Substitutions in a Minibinder Against a Bacterial DUF302 Protein

The target was a bacterial DUF302 domain-containing protein, possibly one domain of a longer chain. The site comprised charged side chains, an alanine-rich helix and adjoining loops.

Target sequence: MEGLTSIRSRFGPKETMDRLEAEIRAQGMTVFARIDHAAGAAEVGLTLPPTELIIFGNARAGTPLMQSAQTVGIDLPLKALVWEDTAGTTWLSYNEPGWIAQRHRVDANAEQVVSKMAAALSAMSRKAADSQ

Starting binder, 94 residues long: SSAAATAKENAGLSPEQIREKSRRQDAERRAKYIKKAFRHLMKHGNLSEPENLKNFYYAYGLAKKLVKREKGKHKDANALLAEMEEVVKKLKAA

Modelled complex:
Amino acid sequence: MEGLTSIRSRFGPKETMDRLEAEIRAQGMTVFARIDHAAGAAEVGLTLPPTELIIFGNARAGTPLMQSAQTVGIDLPLKALVWEDTAGTTWLSYNEPGWIAQRHRVDANAEQVVSKMAAALSAMSRKAADSQ
Amino acid sequence: SSAAATAKENAGLSPEQIREKSRRQDAERRAKYIKKAFRHLMKHGNLSEPENLKNFYYAYGLAKKLVKREKGKHKDANALLAEMEEVVKKLKAA
Repeated sequence: MEGLTSIRSRFGPKETMDRLEAEIRAQGMTVFARIDHAAGAAEVGLTLPPTELIIFGNARAGTPLMQSAQTVGIDLPLKALVWEDTAGTTWLSYNEPGWIAQRHRVDANAEQVVSKMAAALSAMSRKAADSQ
Repeated sequence: SSAAATAKENAGLSPEQIREKSRRQDAERRAKYIKKAFRHLMKHGNLSEPENLKNFYYAYGLAKKLVKREKGKHKDANALLAEMEEVVKKLKAA
């Protein structure tokens, strides 16, 4: 899917998410929320394999993007999804910061911020999933 | 926060112990959600309705996967699957 990066995790869904949250906090970012979609399904009598969203970021990184294009605020803070496919494989997925910036036509002068966001997100995700 | 509580609980544990704890917590969460959905279907759903029947068999499939994943050692998952198998017997007998 364009603009979505998915990497395979060597760990189960809970361990992957806990490792990812630890990496996010180690980068000095704020975790705003975790949303457990499988819990939501159960509330209404439906089932979903593990599917959990984490919402995180910091104003220092996000504000320059929104100064360039305020509509970026619909796609911030950053989000990552830890989910299990039908084969039982755990995945970690996130929207690519470059895709978000292009979608909103963010100015070239914010390109360095976008690149730093992408690098940080890739690094945190690879560490959480223990992936190369 | 949830992360701070987890860090306190994990203090002094080896990586292998943390991994095993995480695996157990995953299993408990899966069993809890399957059970909640099953109870909701039994209380509010009519399994004669195709959509409710489909949802039941989807939950049943997840319960079987959970018991297999836990190698039959998770008591709550085993009990849950047994309850669901009684429903399957009734459905096949009708």

All structures and effects on binding described here came from computation, not experiment. Each candidate was made from, and compared with, the current lead, initially the starting binder.

When introduced into this binder, Ser22Asn/His40Tyr/Leu41Phe/Ala59Gly impaired predicted binding. Tyr40 kept histidine's packing against target Val44 and Gly45, while Asn22 and Gly59 gained hydrogen bonds to target Glu15 and Thr47, respectively. Glycine may have loosened helix 3, but no single cause was isolated.

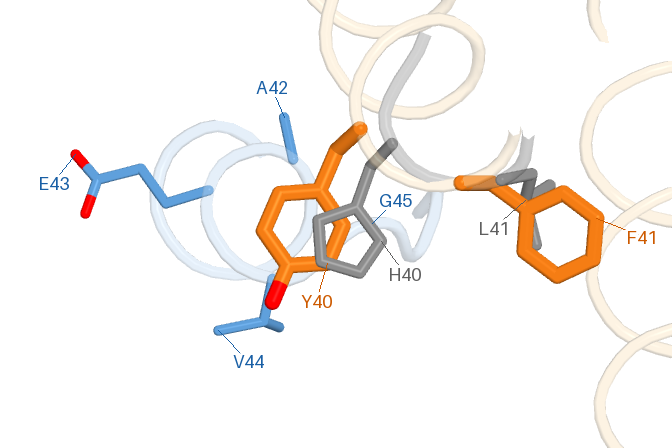
His40Tyr and Leu41Phe near target Ala42 to Gly45, with old side chains gray, new ones orange and target residues blue. Here and below, any dashes link polar atoms that lie close in one sampled model; some don't hold up in repeat predictions, and the text doesn't count them.

Predicted binding after Arg19His improved, and this candidate became the current lead. In helix 2, arginine had lain against target Phe11 and formed a salt bridge with Glu15. Histidine instead hydrogen-bonded to Glu15, suggesting that a compact polar ring suited this spot.

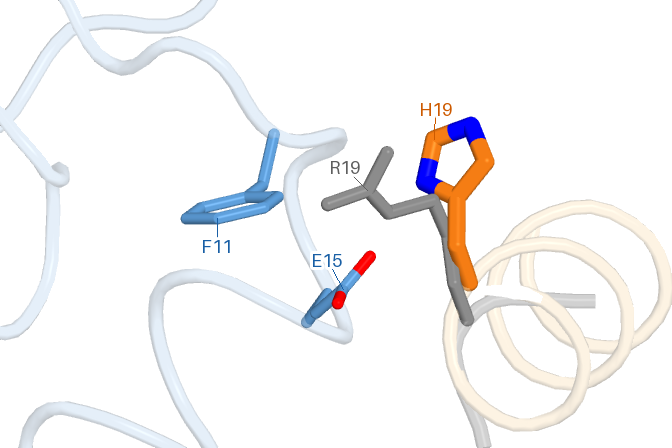
Arg19His beside target Phe11 and Glu15.

In silico, the affinity of His19Asn/Asp26Met/Ile34His/Lys65Asp declined sharply, and no reliable complex emerged. Binder Asp26 and Lys65 had hydrogen-bonded to the target backbone at Lys14 and Thr86, respectively. Their replacements probably could not reproduce those bonds.

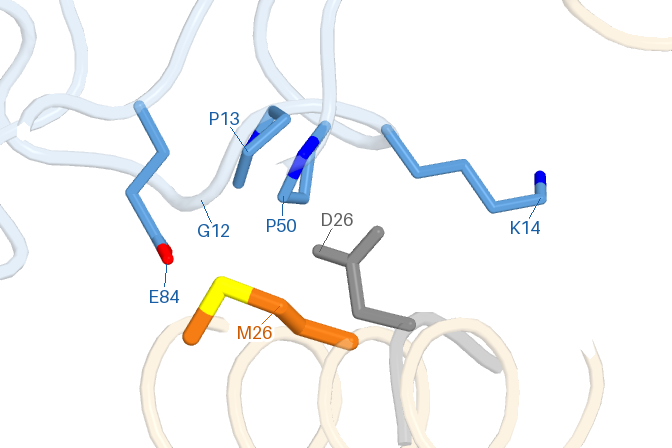
Asp26Met near target Gly12, Pro13 and Lys14.

His40Phe made no appreciable difference to predicted complex formation and was not kept. Both rings rested on target Val44 and Gly45, so histidine's polar atoms appeared dispensable there.

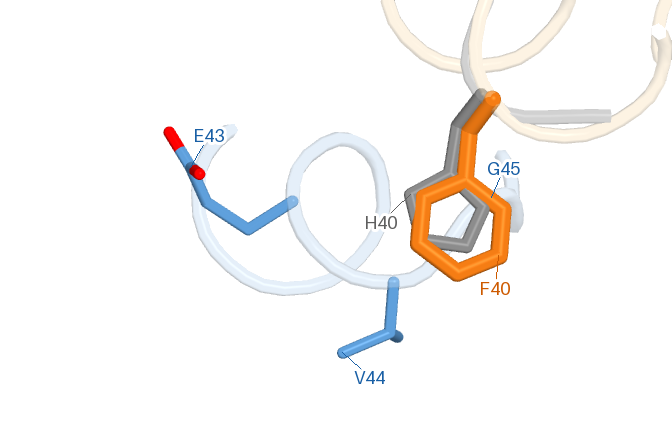
His40Phe beside target Glu43, Val44 and Gly45.

In terms of expected binding, Leu62Tyr left the binder on par with the current lead and was set aside. In helix 3, tyrosine packed against target Thr47 and Pro49, which leucine had only grazed. Contacts lost elsewhere, with target Leu46, Pro50 and Thr86, may have offset this.

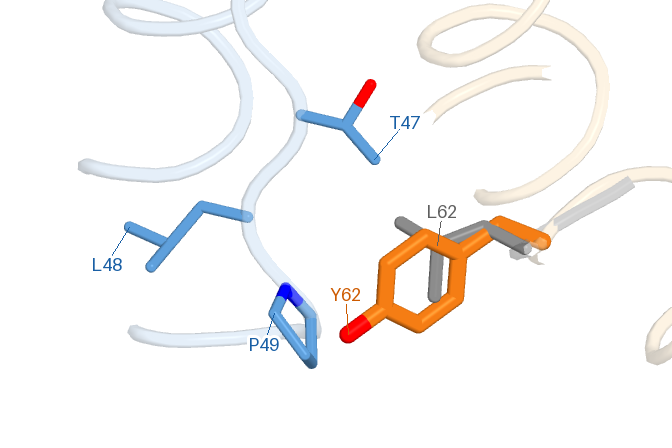
Leu62Tyr beside target Thr47, Leu48 and Pro49.

The binder with Ser1Gln/Ser2Tyr/Ala59Gln/Arg69Trp was predicted to fall far short of the current lead. Trp69 could not replace arginine's salt bridge to target Glu84, a plausible cost. Gln59 exchanged packing against target Thr47 for a hydrogen bond to the Gly45 backbone, while the new N-terminal residues found no lasting partner.

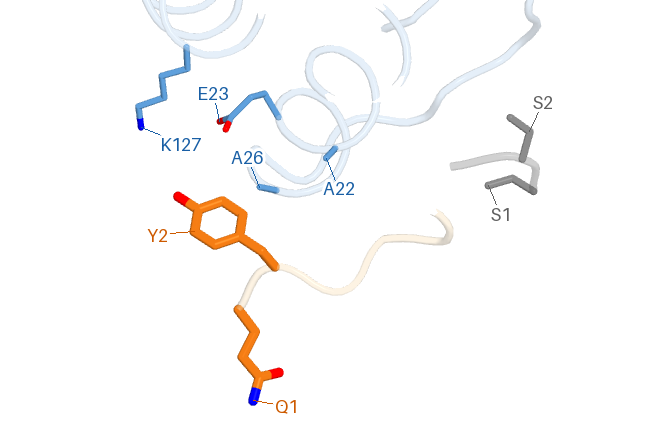
Ser1Gln and Ser2Tyr with target Ala22, Glu23, Ala26 and Lys127, the old binder superimposed on the new pose.

Introducing Thr6Asp/His19Gln/Lys65Arg/Arg69Gln severely impaired modelled binding. Arg65 took over the salt bridge to target Glu84, and Asp6 paired with target Lys14 but approached the like-charged Asp18. Binder positions 19 and 26 also lost their hydrogen bonds to the target, and the new charge pairs apparently did not compensate.

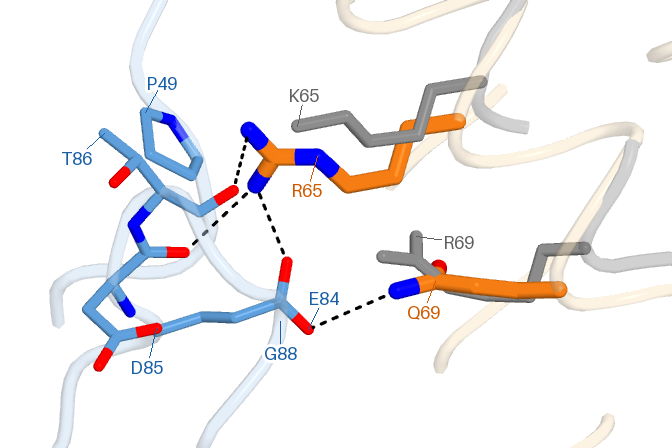
Lys65Arg and Arg69Gln near target Glu84, Asp85 and Thr86.

Predicted binding after Ala37Asn was greatly reduced, and the binder could not be placed with confidence. This helix 2 alanine had sat against target Gly45 and Leu46. Because glycine lets a partner approach the backbone closely, there was probably little room for a larger, polar side chain.

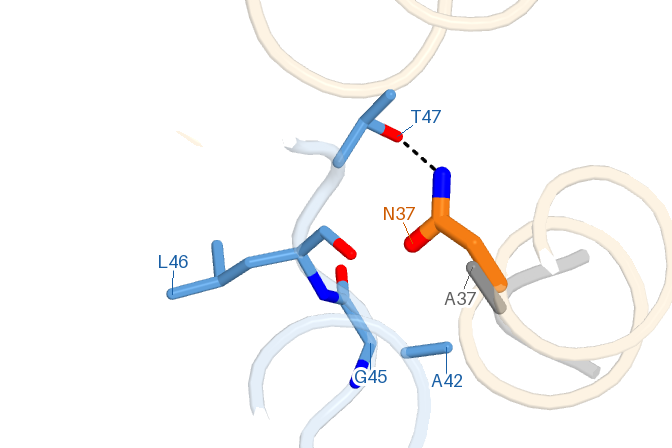
Ala37Asn near target Ala42, Gly45 and Leu46.

The computed affinity of Asp26Tyr/Tyr33Ile fell far below that of the current lead, with no dependable bound arrangement. Binder Tyr33 had hydrogen-bonded to target Asp36 and covered Ala38, Ala39 and Ala42, a shallow surface suited to a flat ring. Isoleucine offered neither ring nor hydroxyl, although removing binder Asp26 may also have mattered.

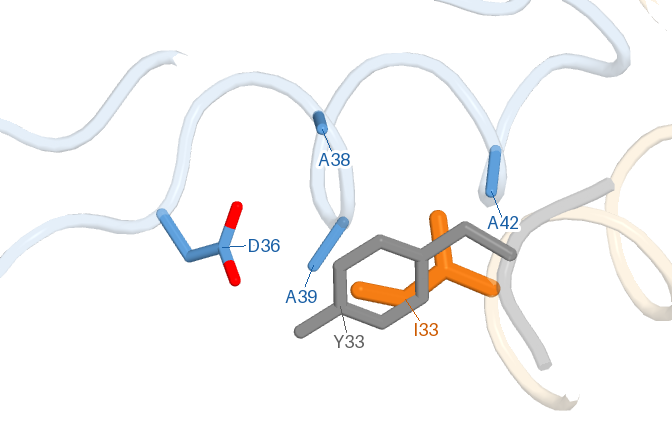
Tyr33Ile beside target Asp36, Ala38, Ala39 and Ala42.

Arg30Pro brought a large loss in predicted complex formation. Arginine had leaned on target Pro50 and formed a salt bridge with Glu84, whereas proline made no consistent contact. Lacking a backbone amide hydrogen, proline may also have distorted helix 2.

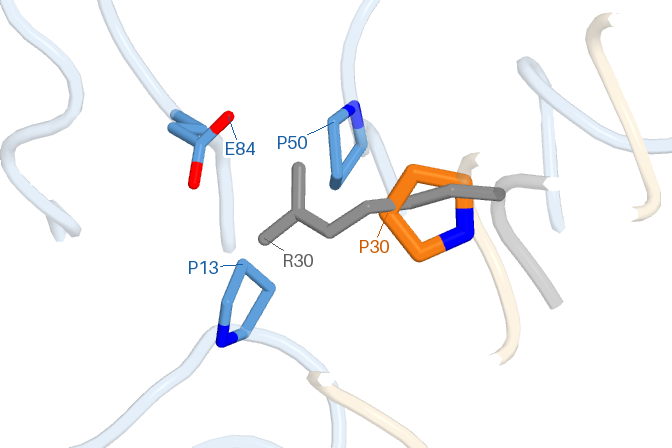
Arg30Pro near target Pro13, Pro50 and Glu84.

In modelled binding, Ser2Trp/Tyr33Leu/Ala37Met/Tyr58Phe made the binder far inferior to the current lead and left its placement unresolved. Leu33 lacked the hydroxyl that had reached target Asp36, and Met37 probably crowded the target loop at Gly45. Neither effect was separable from the other substitutions.

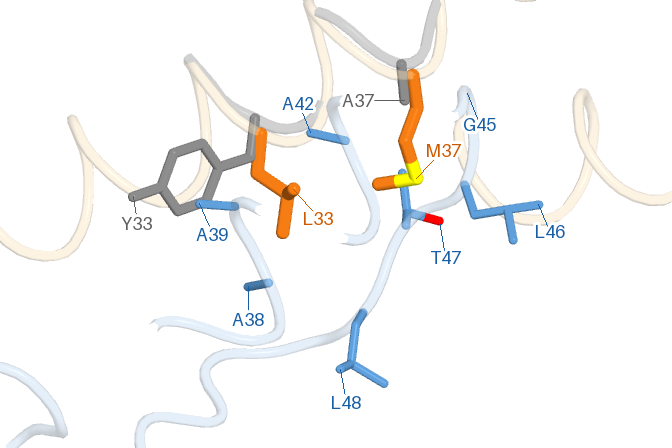
Tyr33Leu and Ala37Met near target Ala38, Ala42 and Gly45, the candidate superimposed on the earlier design's pose.

The binder with Arg29Tyr/Lys65Gln was predicted to underperform the current lead badly and gave no convincing complex. Arg29 had formed a salt bridge with target Glu52, and Lys65 a hydrogen bond to the backbone of target Thr86. Removing positive charge presumably suited this largely acidic site poorly.

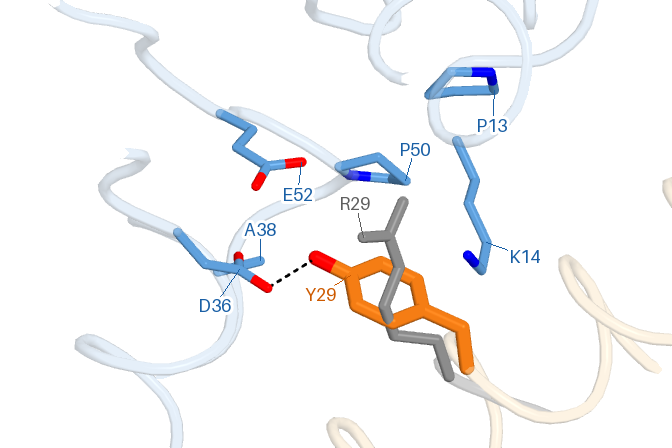
Arg29Tyr near target Lys14, Asp36 and Glu52.

When placed in the current lead, Thr6Asp/Asn55Gln weakened predicted binding. Gln55 preserved asparagine's contact with target Leu46. In helix 1, however, Asp6 put a negative charge near target Asp18, which threonine had only brushed. Repulsion may have contributed, as may the loss of binder Asp26's hydrogen bond.

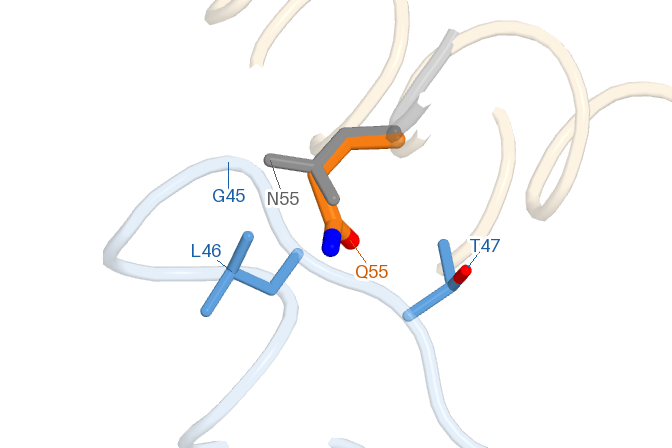
Asn55Gln beside target Gly45, Leu46 and Thr47.

Modelled binding after Lys35Arg/Lys36Ile/His40Phe/Leu62Tyr improved, and all four substitutions were carried forward. Ile36 gave up lysine's salt bridge to target Glu43 but still packed against it and Ala42. Phe40 covered target Glu43 as well as Val44 and Gly45, Tyr62 lay against target Thr47 and Pro49, and Arg35 had no regular partner. Since Phe40 and Tyr62 had each been neutral alone, the gain presumably came from position 35 or 36, or from the combination.

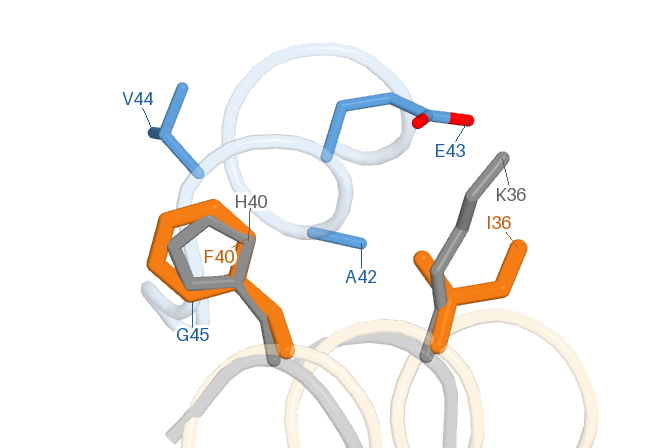
Lys36Ile and His40Phe beside target Ala42 to Gly45.

In silico, the affinity of Asp26Met/Tyr33Val/Ala37Ile/Tyr62Thr dropped steeply, and no trustworthy complex was obtained. The candidate removed side chains that had hydrogen-bonded to target Lys14 and Asp36, along with the ring against Pro49. Branched Ile37 was also probably too bulky for the space beside target Ala42 and Gly45.

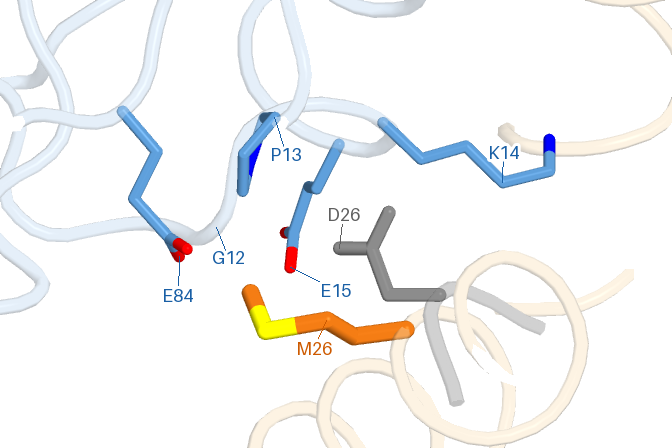
Asp26Met near target Pro13, Lys14 and Glu15.

For Ser2Glu/Ser22Met/Arg29Glu/Tyr33His, the predicted consequence was a large loss of binding. Charge reversal at binder position 29 replaced salt bridges to target Asp36 and Glu52 with likely repulsion from Asp36. His33 retained contact only with target Ala38 and Ala39. New salt bridges from Glu2 to target Lys14 and Arg34 were evidently insufficient.

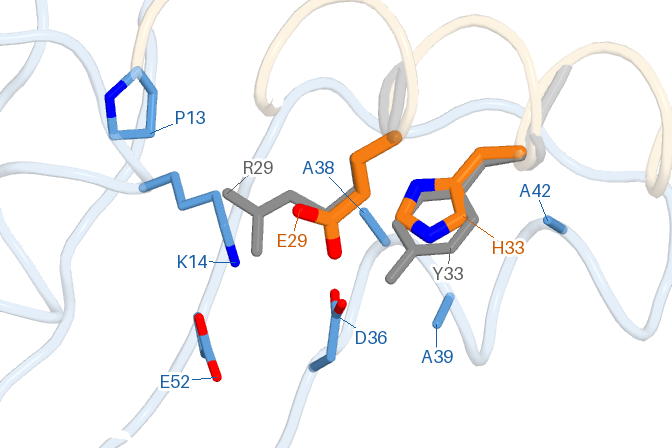
Arg29Glu and Tyr33His near target Asp36, Ala38, Ala39 and Glu52.

In expected binding, Arg23Lys/Ala63Leu made the binder superior to the current lead, which it replaced. Neither position touched the target consistently before or after, so the contacts did not explain the gain.

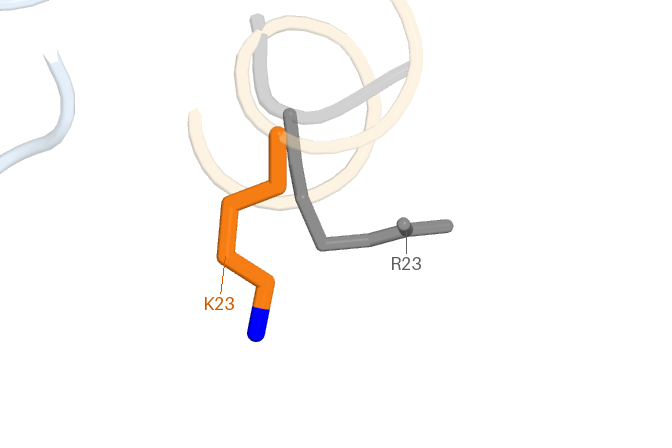
Arg23Lys, with no target residue near enough to draw.

The binder with Asp26Glu/Ala37Arg/Phe40Ile/Arg69Asn trailed the current lead by a wide margin in predicted binding and had no well-defined position on the target. Arg37 probably could not fit against target Ala42 and Gly45. The candidate also gave up the ring over target Val44 and a charge paired with Glu84.

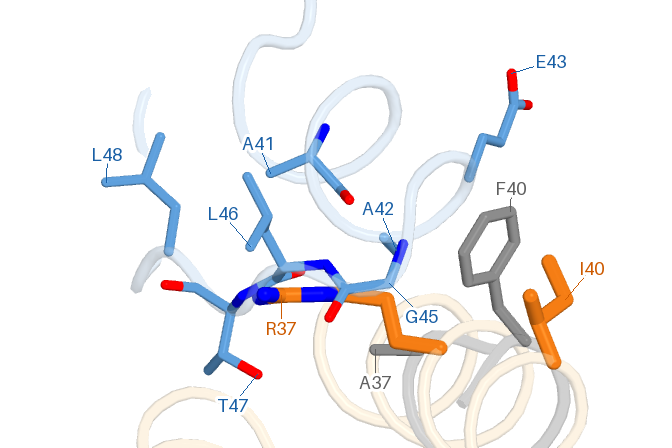
Ala37Arg and Phe40Ile near target Ala42, Glu43 and Gly45, the candidate superimposed on the earlier design's pose.

The best design carried Arg19His/Arg23Lys/Lys35Arg/Lys36Ile/His40Phe/Leu62Tyr/Ala63Leu. Its interface was modelled with confidence, and its predicted binding was far better than that of the starting binder.

Final sequence: SSAAATAKENAGLSPEQIHEKSKRQDAERRAKYIRIAFRFLMKHGNLSEPENLKNFYYAYGYLKKLVKREKGKHKDANALLAEMEEVVKKLKAA

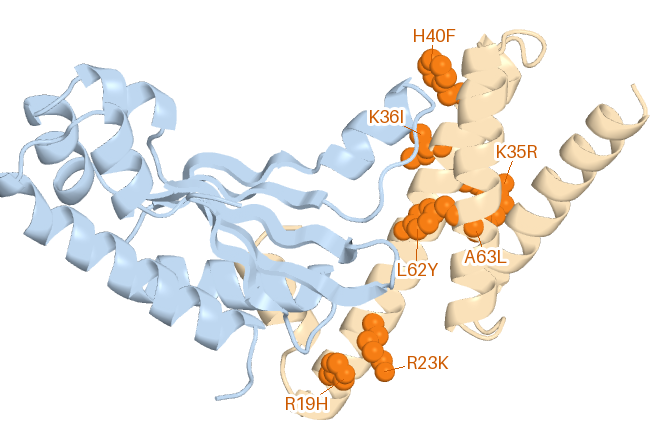
The final complex, with the target pale blue, the binder pale orange and side chains differing from the start as orange spheres.

The predictions favored an interface carried by binder helix 2. Its polar part used His19 opposite target Glu15, Asp26 at the backbone of target Lys14, and positive Arg29 and Arg30 opposite target Glu52 and Glu84. Further along, binder Tyr33 supplied a hydroxyl for target Asp36 and a ring for the neighboring alanines, while small Ala37 and nonpolar Ile36 and Phe40 fitted the target stretch from Ala42 to Gly45. From helix 3, Asn55, Tyr58 and Tyr62 lined the target loop from Leu46 to Pro49, and Arg69 paired with target Glu84.

The clearest things to avoid, each tested alone, were asparagine at binder position 37 and proline at 30. Combined substitutions argued less directly against other large residues at 37, acidic residues at 6 or 29, and replacing binder Asp26, Arg29, Tyr33 or Arg69.